User: A tryptophan lies in the site this nanobody covers on its target, a DUF192 domain-containing protein. How does the binder engage it?

Target sequence: MATAALPLPASAQQQTGPQPRLPTTQLSAGIHIIRAEVADTDATRRDGLMFRRELPGNDGMLFVFDQPDVQCFWMRNTLLPLSIAFIADDGTIVNIEDMAPQTEDPHCAKKPVRYALEMAQGWFNKHGIAAGKKLDGLP

Starting nanobody: QLQLVESGGGLVQAGGSLRLSCTASGSTLAFGWFRQGPGKEREFVAYIIVSSGSTYYADSVKGRFTISRDNAKNTLYLQMNSLKSEDTAVYYCAAMVGFSSNIPRVWGKGTRVTVSS

Modelled complex:
Amino acid sequence: MATAALPLPASAQQQTGPQPRLPTTQLSAGIHIIRAEVADTDATRRDGLMFRRELPGNDGMLFVFDQPDVQCFWMRNTLLPLSIAFIADDGTIVNIEDMAPQTEDPHCAKKPVRYALEMAQGWFNKHGIAAGKKLDGLP
Amino acid sequence: QLQLVESGGGLVQAGGSLRLSCTASGSTLAFGWFRQGPGKEREFVAYIIVSSGSTYYADSVKGRFTISRDNAKNTLYLQMNSLKSEDTAVYYCAAMVGFSSNIPRVWGKGTRVTVSS
């Protein structure tokens, strides 16, 4: 009889608080430095920045996907106003969207993307970063 | 497990109309249509939020396509008017479920639309 090891419990589907801080990586957009927590598993991408109360300065979250696809995000259970940059496999920003806290409207990449970067709302505009800009440091 | 079944694809002449349907087997928070044309990447077409009824469209289809939903039947529709050859694609229904910052991707198997001149 083989031992079933892993419960991915269906009964614990609801996150009730922020996930633990994730390992970070440094990204750059020209002269601007970003400290991004890396969400690169199904669980960490699912939890994202939900319930997070602070995202100071140049901190963000980089979502890393296993393969390029048209990704969509929303702001359910997300308390902070955010902006998201959808980023192609080559590191080029495809589109950027501002996302209001605790809303359900979807924000989708306009093309398949390998990454998405969430920053405090307005961060990209404040630093003159728009679609077409290339990020460095992507894993 | 949520399942999505698309229907309504077929061959239609340019300038014509076609209506796609997608029936979901369970609850969903939002529905969308995506498409993949020959030799192209999958792209967003249209999206509807179940609770509010708010709709969103890709620029390439605005004014020609209308997304709608029958709440009683848990069925999503895409009315496609003024079809063009560049609308030729496999059209996929997608559902957004759960409590997730990135929306989980549950896809239907697709329905083929061919627009001939």

Advisor: All structures and binding effects here are predictions, with no binder made or assayed. Numbering runs sequentially along each chain, without an antibody scheme.

The tryptophan is target W74. Binder L29 and I103 rest against it, while S100 and S101, in the CDR3 loop, hydrogen bond to it through their backbones. Farther along, binder Y47 and Y56 meet target P106.

User: What does L29H/I103R do?

Advisor: It comes out level in the prediction, so the parent, the best design so far, stays. Both positions leave target W74 and the binder shifts. R103 forms a salt bridge with target D42 but sits near the like-charged R45, which may offset the gain.

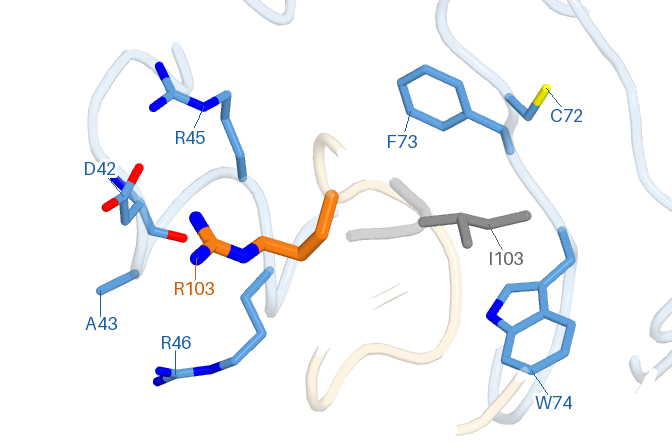
I103R, with the old side chain gray, the new one orange, and target residues including D42, R45 and W74 blue. Here and below, any dashes link polar atoms that lie close in one sampled model; the text follows the consensus of the predictions, so the two can differ.

User: And S51R?

Advisor: This change is computed to be neutral. The serine only grazes target E104, and the arginine finds no lasting partner.

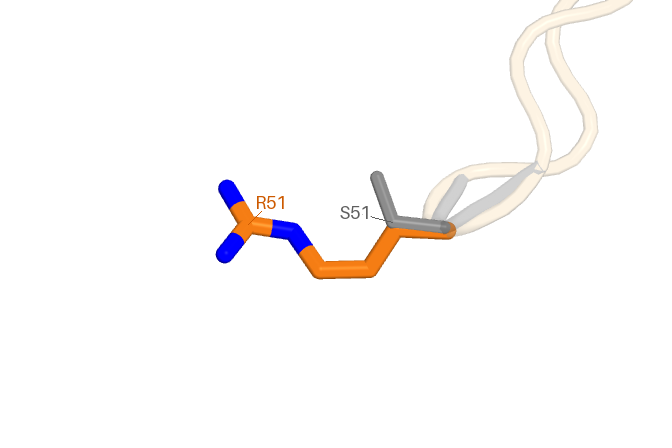
S51R, with the old binder laid onto the new pose and no target residue close enough to draw.

User: What about S51T/I103F?

Advisor: The prediction shows little difference. F103 keeps target W74 but gives up C72 and F73, while binder F99 gains contact with W74, perhaps compensating. T51 merely brushes target R76.

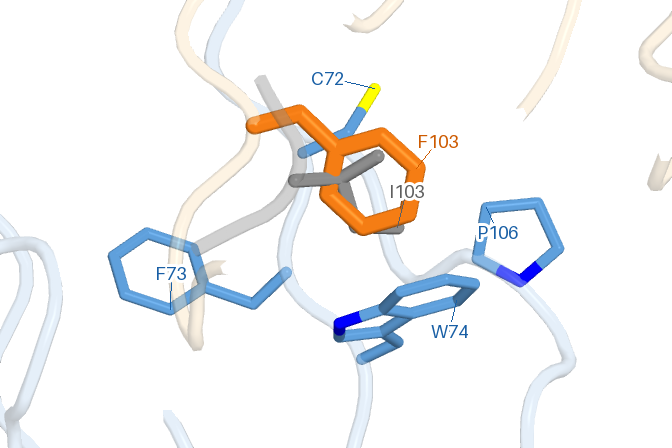
I103F beside target C72, F73, W74 and P106.

User: How does G98H/R105T fare?

Advisor: It is computed to be about even with the parent. H98 makes no stable contact, and T105 loses the arginine's hydrogen bond to target Q71, suggesting that bond is dispensable. Binder I103 picks up target P106.

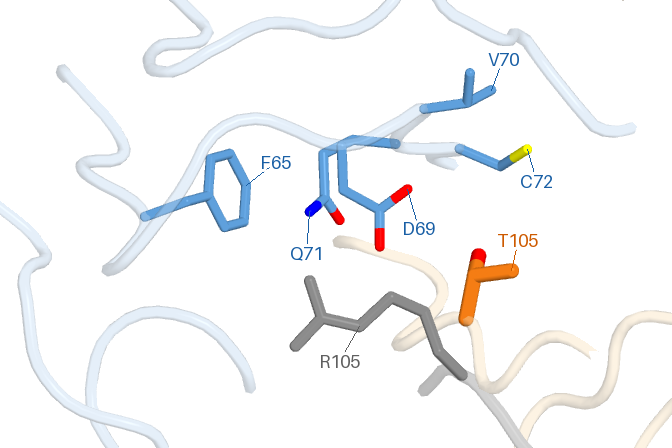
R105T near target V70, Q71 and C72.

User: And S100T?

Advisor: The predicted effect is negligible. Threonine, like serine, lies against target R46 and bonds to W74 through its backbone, so the extra methyl brings no new partner.

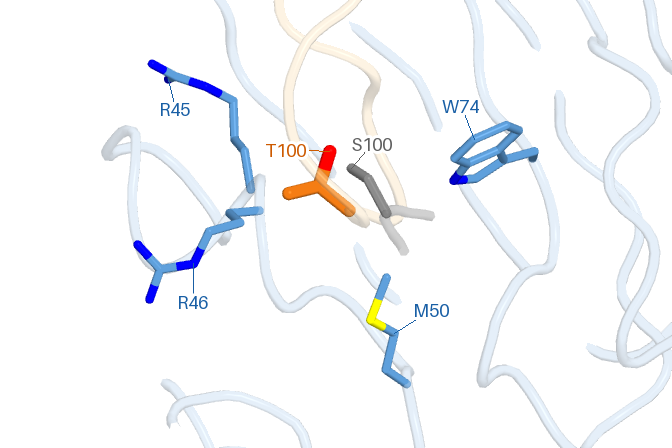
S100T with target R46, M50 and W74.

User: What happens with Y56W/S101W/I103L?

Advisor: The variant roughly ties in the prediction. The binder repositions, with W101 covering target C72, F73 and W74, formerly the partners of I103, and L103 left unengaged. W56 retains target D105 and P106. One hydrophobic side chain seems to substitute for another.

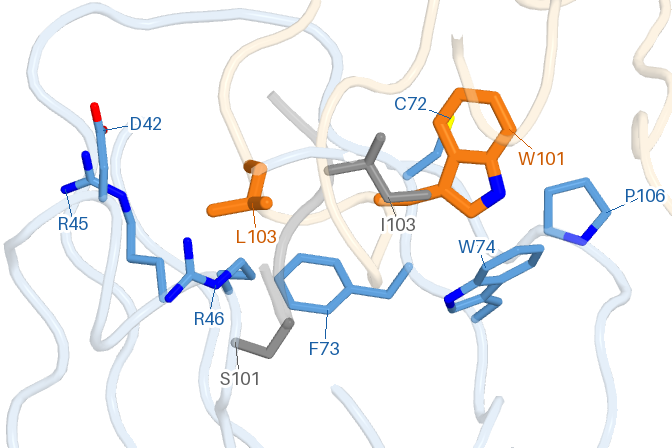
S101W and I103L near target C72, F73 and W74, with the old binder laid onto the new pose.

User: How about Y47F/S51Y/I103Q?

Advisor: It is computed to be neither favorable nor unfavorable. Q103 only skims the target, Y51 has no steady partner, and binder S101 loses hydrogen bonds to target R46 and W74. New packing may balance this: binder F47 reaches target W74, and binder R42 meets target V70.

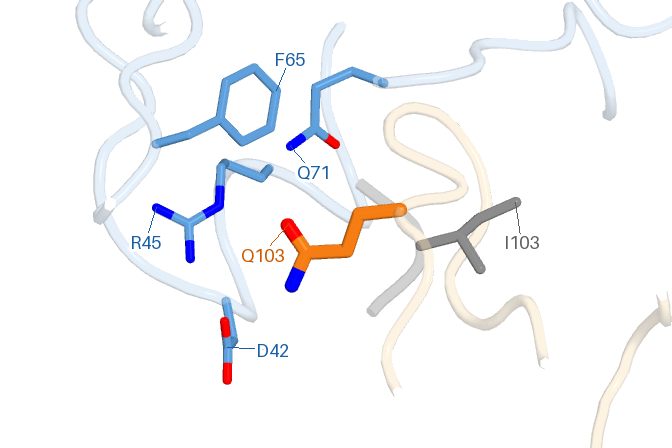
I103Q near target D42, R45 and Q71, with the old binder laid onto the new pose.

User: And Y47D/I49Y?

Advisor: This pair comes out behind in the prediction. In the parent, Y47 rests on target P106 and I49 lightly touches E104 and P106. The variant cannot be placed reliably, so explanation is tentative, but an aspartate may be unwelcome near the target's acidic E104 and D105.

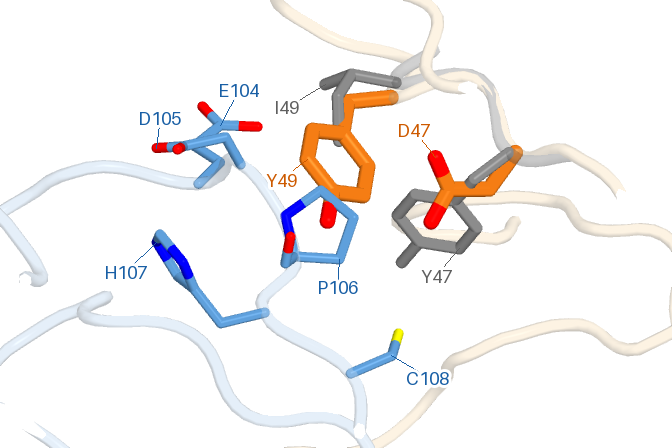
Y47D/I49Y laid onto the parent's pose, beside target E104, D105 and P106.

User: What does F99V/I103L give?

Advisor: It comes out far ahead in the prediction and becomes the parent. V99 contacts target M50, where the phenylalanine leaned on R76. L103 keeps the backbone bond to target C72 and packs against C72 and W74. Binder S101 trades its bond to target R45 for contact with F63. The loop may fit this nonpolar surface better, though neither change can take sole credit.

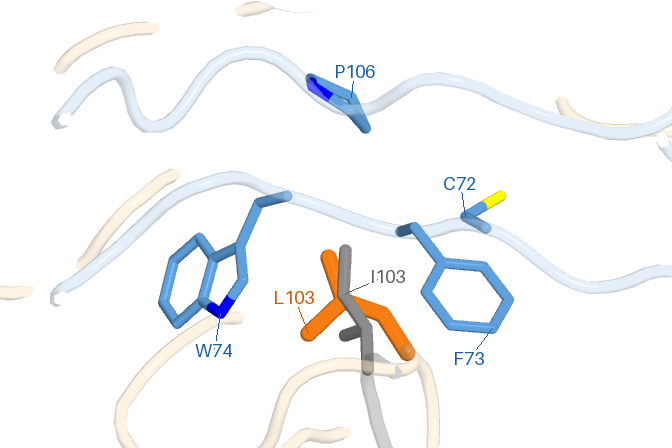
I103L among target C72, F73, W74 and P106.

User: And I49L/N102P/R105F?

Advisor: Together they are computed to be strongly favorable, and all are carried forward. P102 keeps the asparagine's partners, target F65 and F73, and adds R45 and F63; a nonpolar ring plausibly suits that aromatic cluster. In the parent, binder R105 pairs with target D42 but lies near the positive R46, whereas F105 rests on target C72. L49 keeps target E104 while leaving W74, and binder Y47 gains a hydrogen bond to the E104 backbone. The individual contributions remain unresolved.

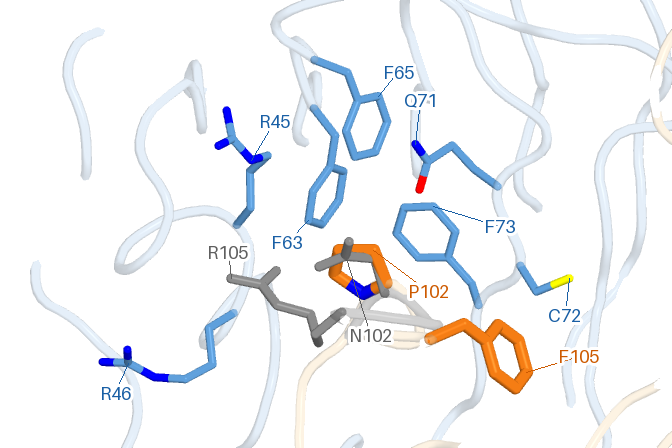
N102P and R105F with target R45, F63, F65, C72 and F73.

User: What about V99F/S101W/P102K?

Advisor: This variant falls far behind in the prediction, with no dependable placement. In the parent, V99 now touches target R76, while S101 and P102 nestle against F63 and F73. A bulky tryptophan and a charged lysine may fit poorly there, although an earlier variant accommodates W101 with a shifted pose.

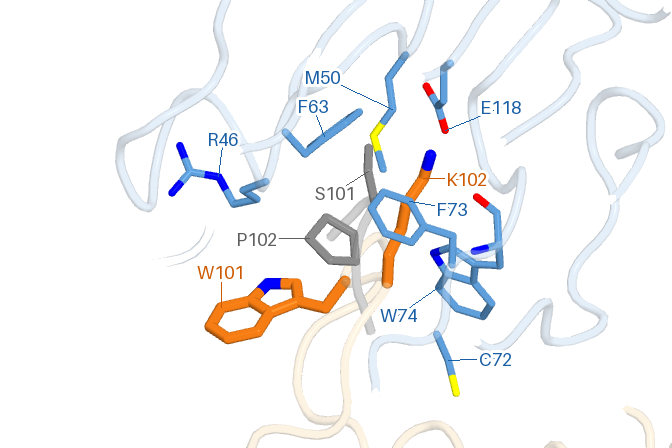
S101W and P102K laid onto the parent's pose, near target R46, F63 and F73.

User: How does L49I/Y56F/S100G do?

Advisor: It is computed to be strongly unfavorable. I49 and F56 keep their partners. G100 preserves the backbone bond to target W74 but no longer packs against R46. Binder S101 also loses a bond to R46, and V99 leaves target R76. Glycine may loosen the loop, though it is not changed alone.

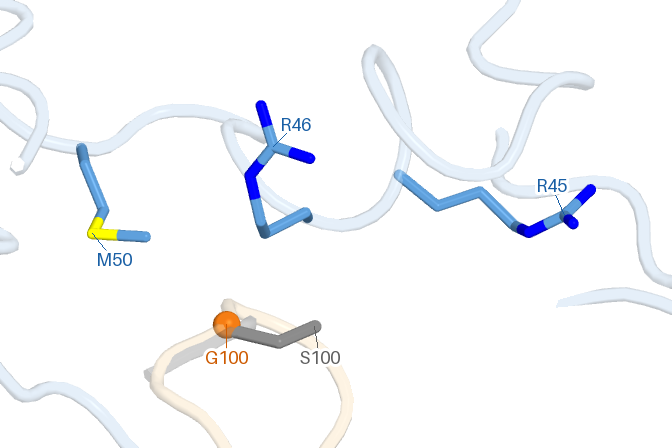
S100G beside target R45, R46 and M50.

User: And P104N?

Advisor: It comes out ahead in the prediction, giving a new parent. Neither residue at binder position 104 touches the target steadily, and binder F105 loses target C72, so the contacts do not explain the gain.

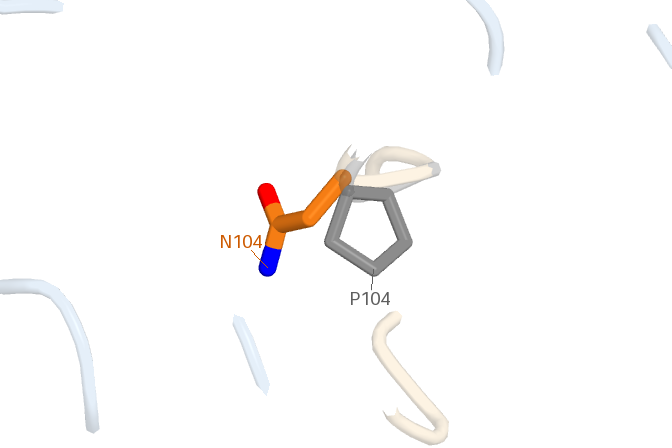
P104N, with no target residue near enough to draw.

User: What does L29I/S101P/P102I do?

Advisor: The prediction puts it far behind. I29 settles against target W74, I102 keeps the proline's partners, and packing grows elsewhere. But P101, lacking both a hydroxyl and a backbone NH, loses the serine's hydrogen bonds to target R46. That loss may outweigh the added packing.

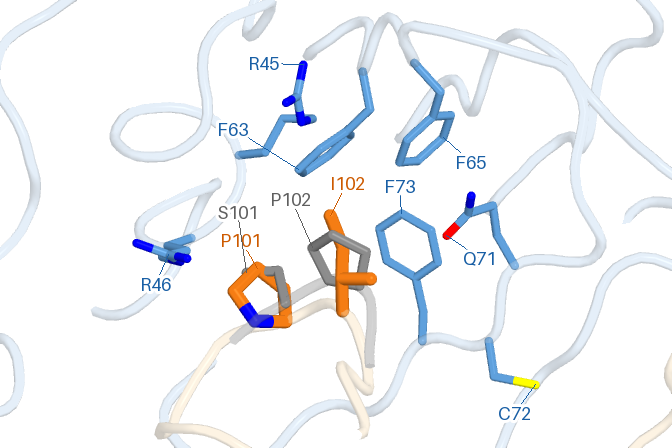
S101P and P102I among target R45, R46, F63, F65 and F73.

User: How about Y47F/Y56M/L103Q?

Advisor: The combination is computed to be very unfavorable, and its position on the target is uncertain. It removes the hydroxyl available to bond with target E104, the ring lying on D105 and P106, and the leucine covering C72, F73 and W74. F47 and Q103 are tolerated in a variant of the starting design, so the cost may come from M56 or from the remodelled loop around position 103.

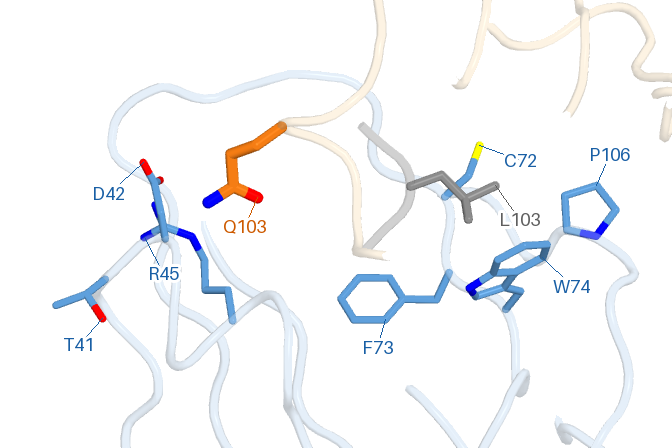
L103Q laid onto the parent's pose, near target C72, F73 and W74.

User: And Y56P/S101T?

Advisor: It also comes out far behind in the prediction. P56 still meets target D105 and P106, and T101 keeps the serine's bonds and packing, so the contacts offer no explanation. Backbone strain from proline or crowding by threonine's methyl is possible.

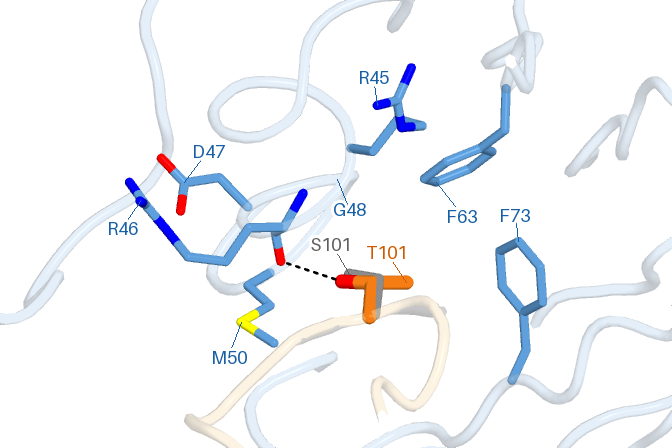
S101T with target R46, M50, F63 and F73.

User: Which design is best overall?

Advisor: The one carrying I49L/F99V/N102P/I103L/P104N/R105F. It comes out far ahead of the start in the prediction, with a confidently modelled interface.

Final sequence: QLQLVESGGGLVQAGGSLRLSCTASGSTLAFGWFRQGPGKEREFVAYILVSSGSTYYADSVKGRFTISRDNAKNTLYLQMNSLKSEDTAVYYCAAMVGVSSPLNFVWGKGTRVTVSS

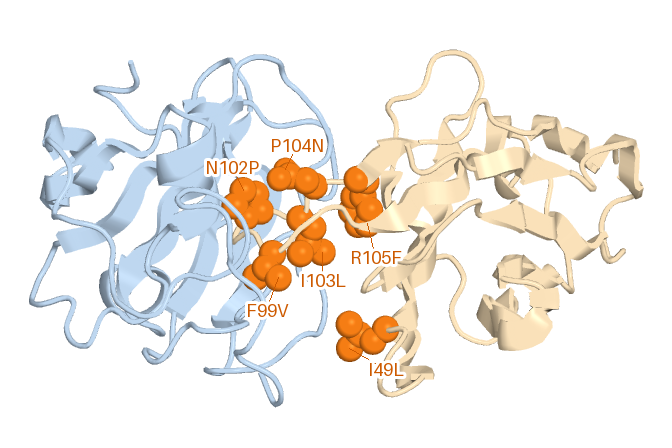
The final complex, with the target pale blue, the binder pale orange and side chains that differ from the start as orange spheres.

User: What does this target want from a binder?

Advisor: The predictions favor a loop that combines backbone hydrogen bonds with compact nonpolar packing at binder positions 100 to 103. That means serines at 100 and 101 to engage target R46 and W74, proline at 102 against target F63, F65 and F73, and leucine at 103 over target C72, F73 and W74. Valine at 99 belongs to a favorable pair, and asparagine is preferred to proline at 104. Binder tyrosines 47 and 56 cover a second patch, target E104 to P106.

Once this loop is in place, the predictions argue against glycine at binder position 100, replacing the serine at 101, or putting charged or polar side chains at 102 and 103. They also disfavor losing the aromatic rings at 47 and 56. Each warning rests on combined changes, so none convicts a single residue.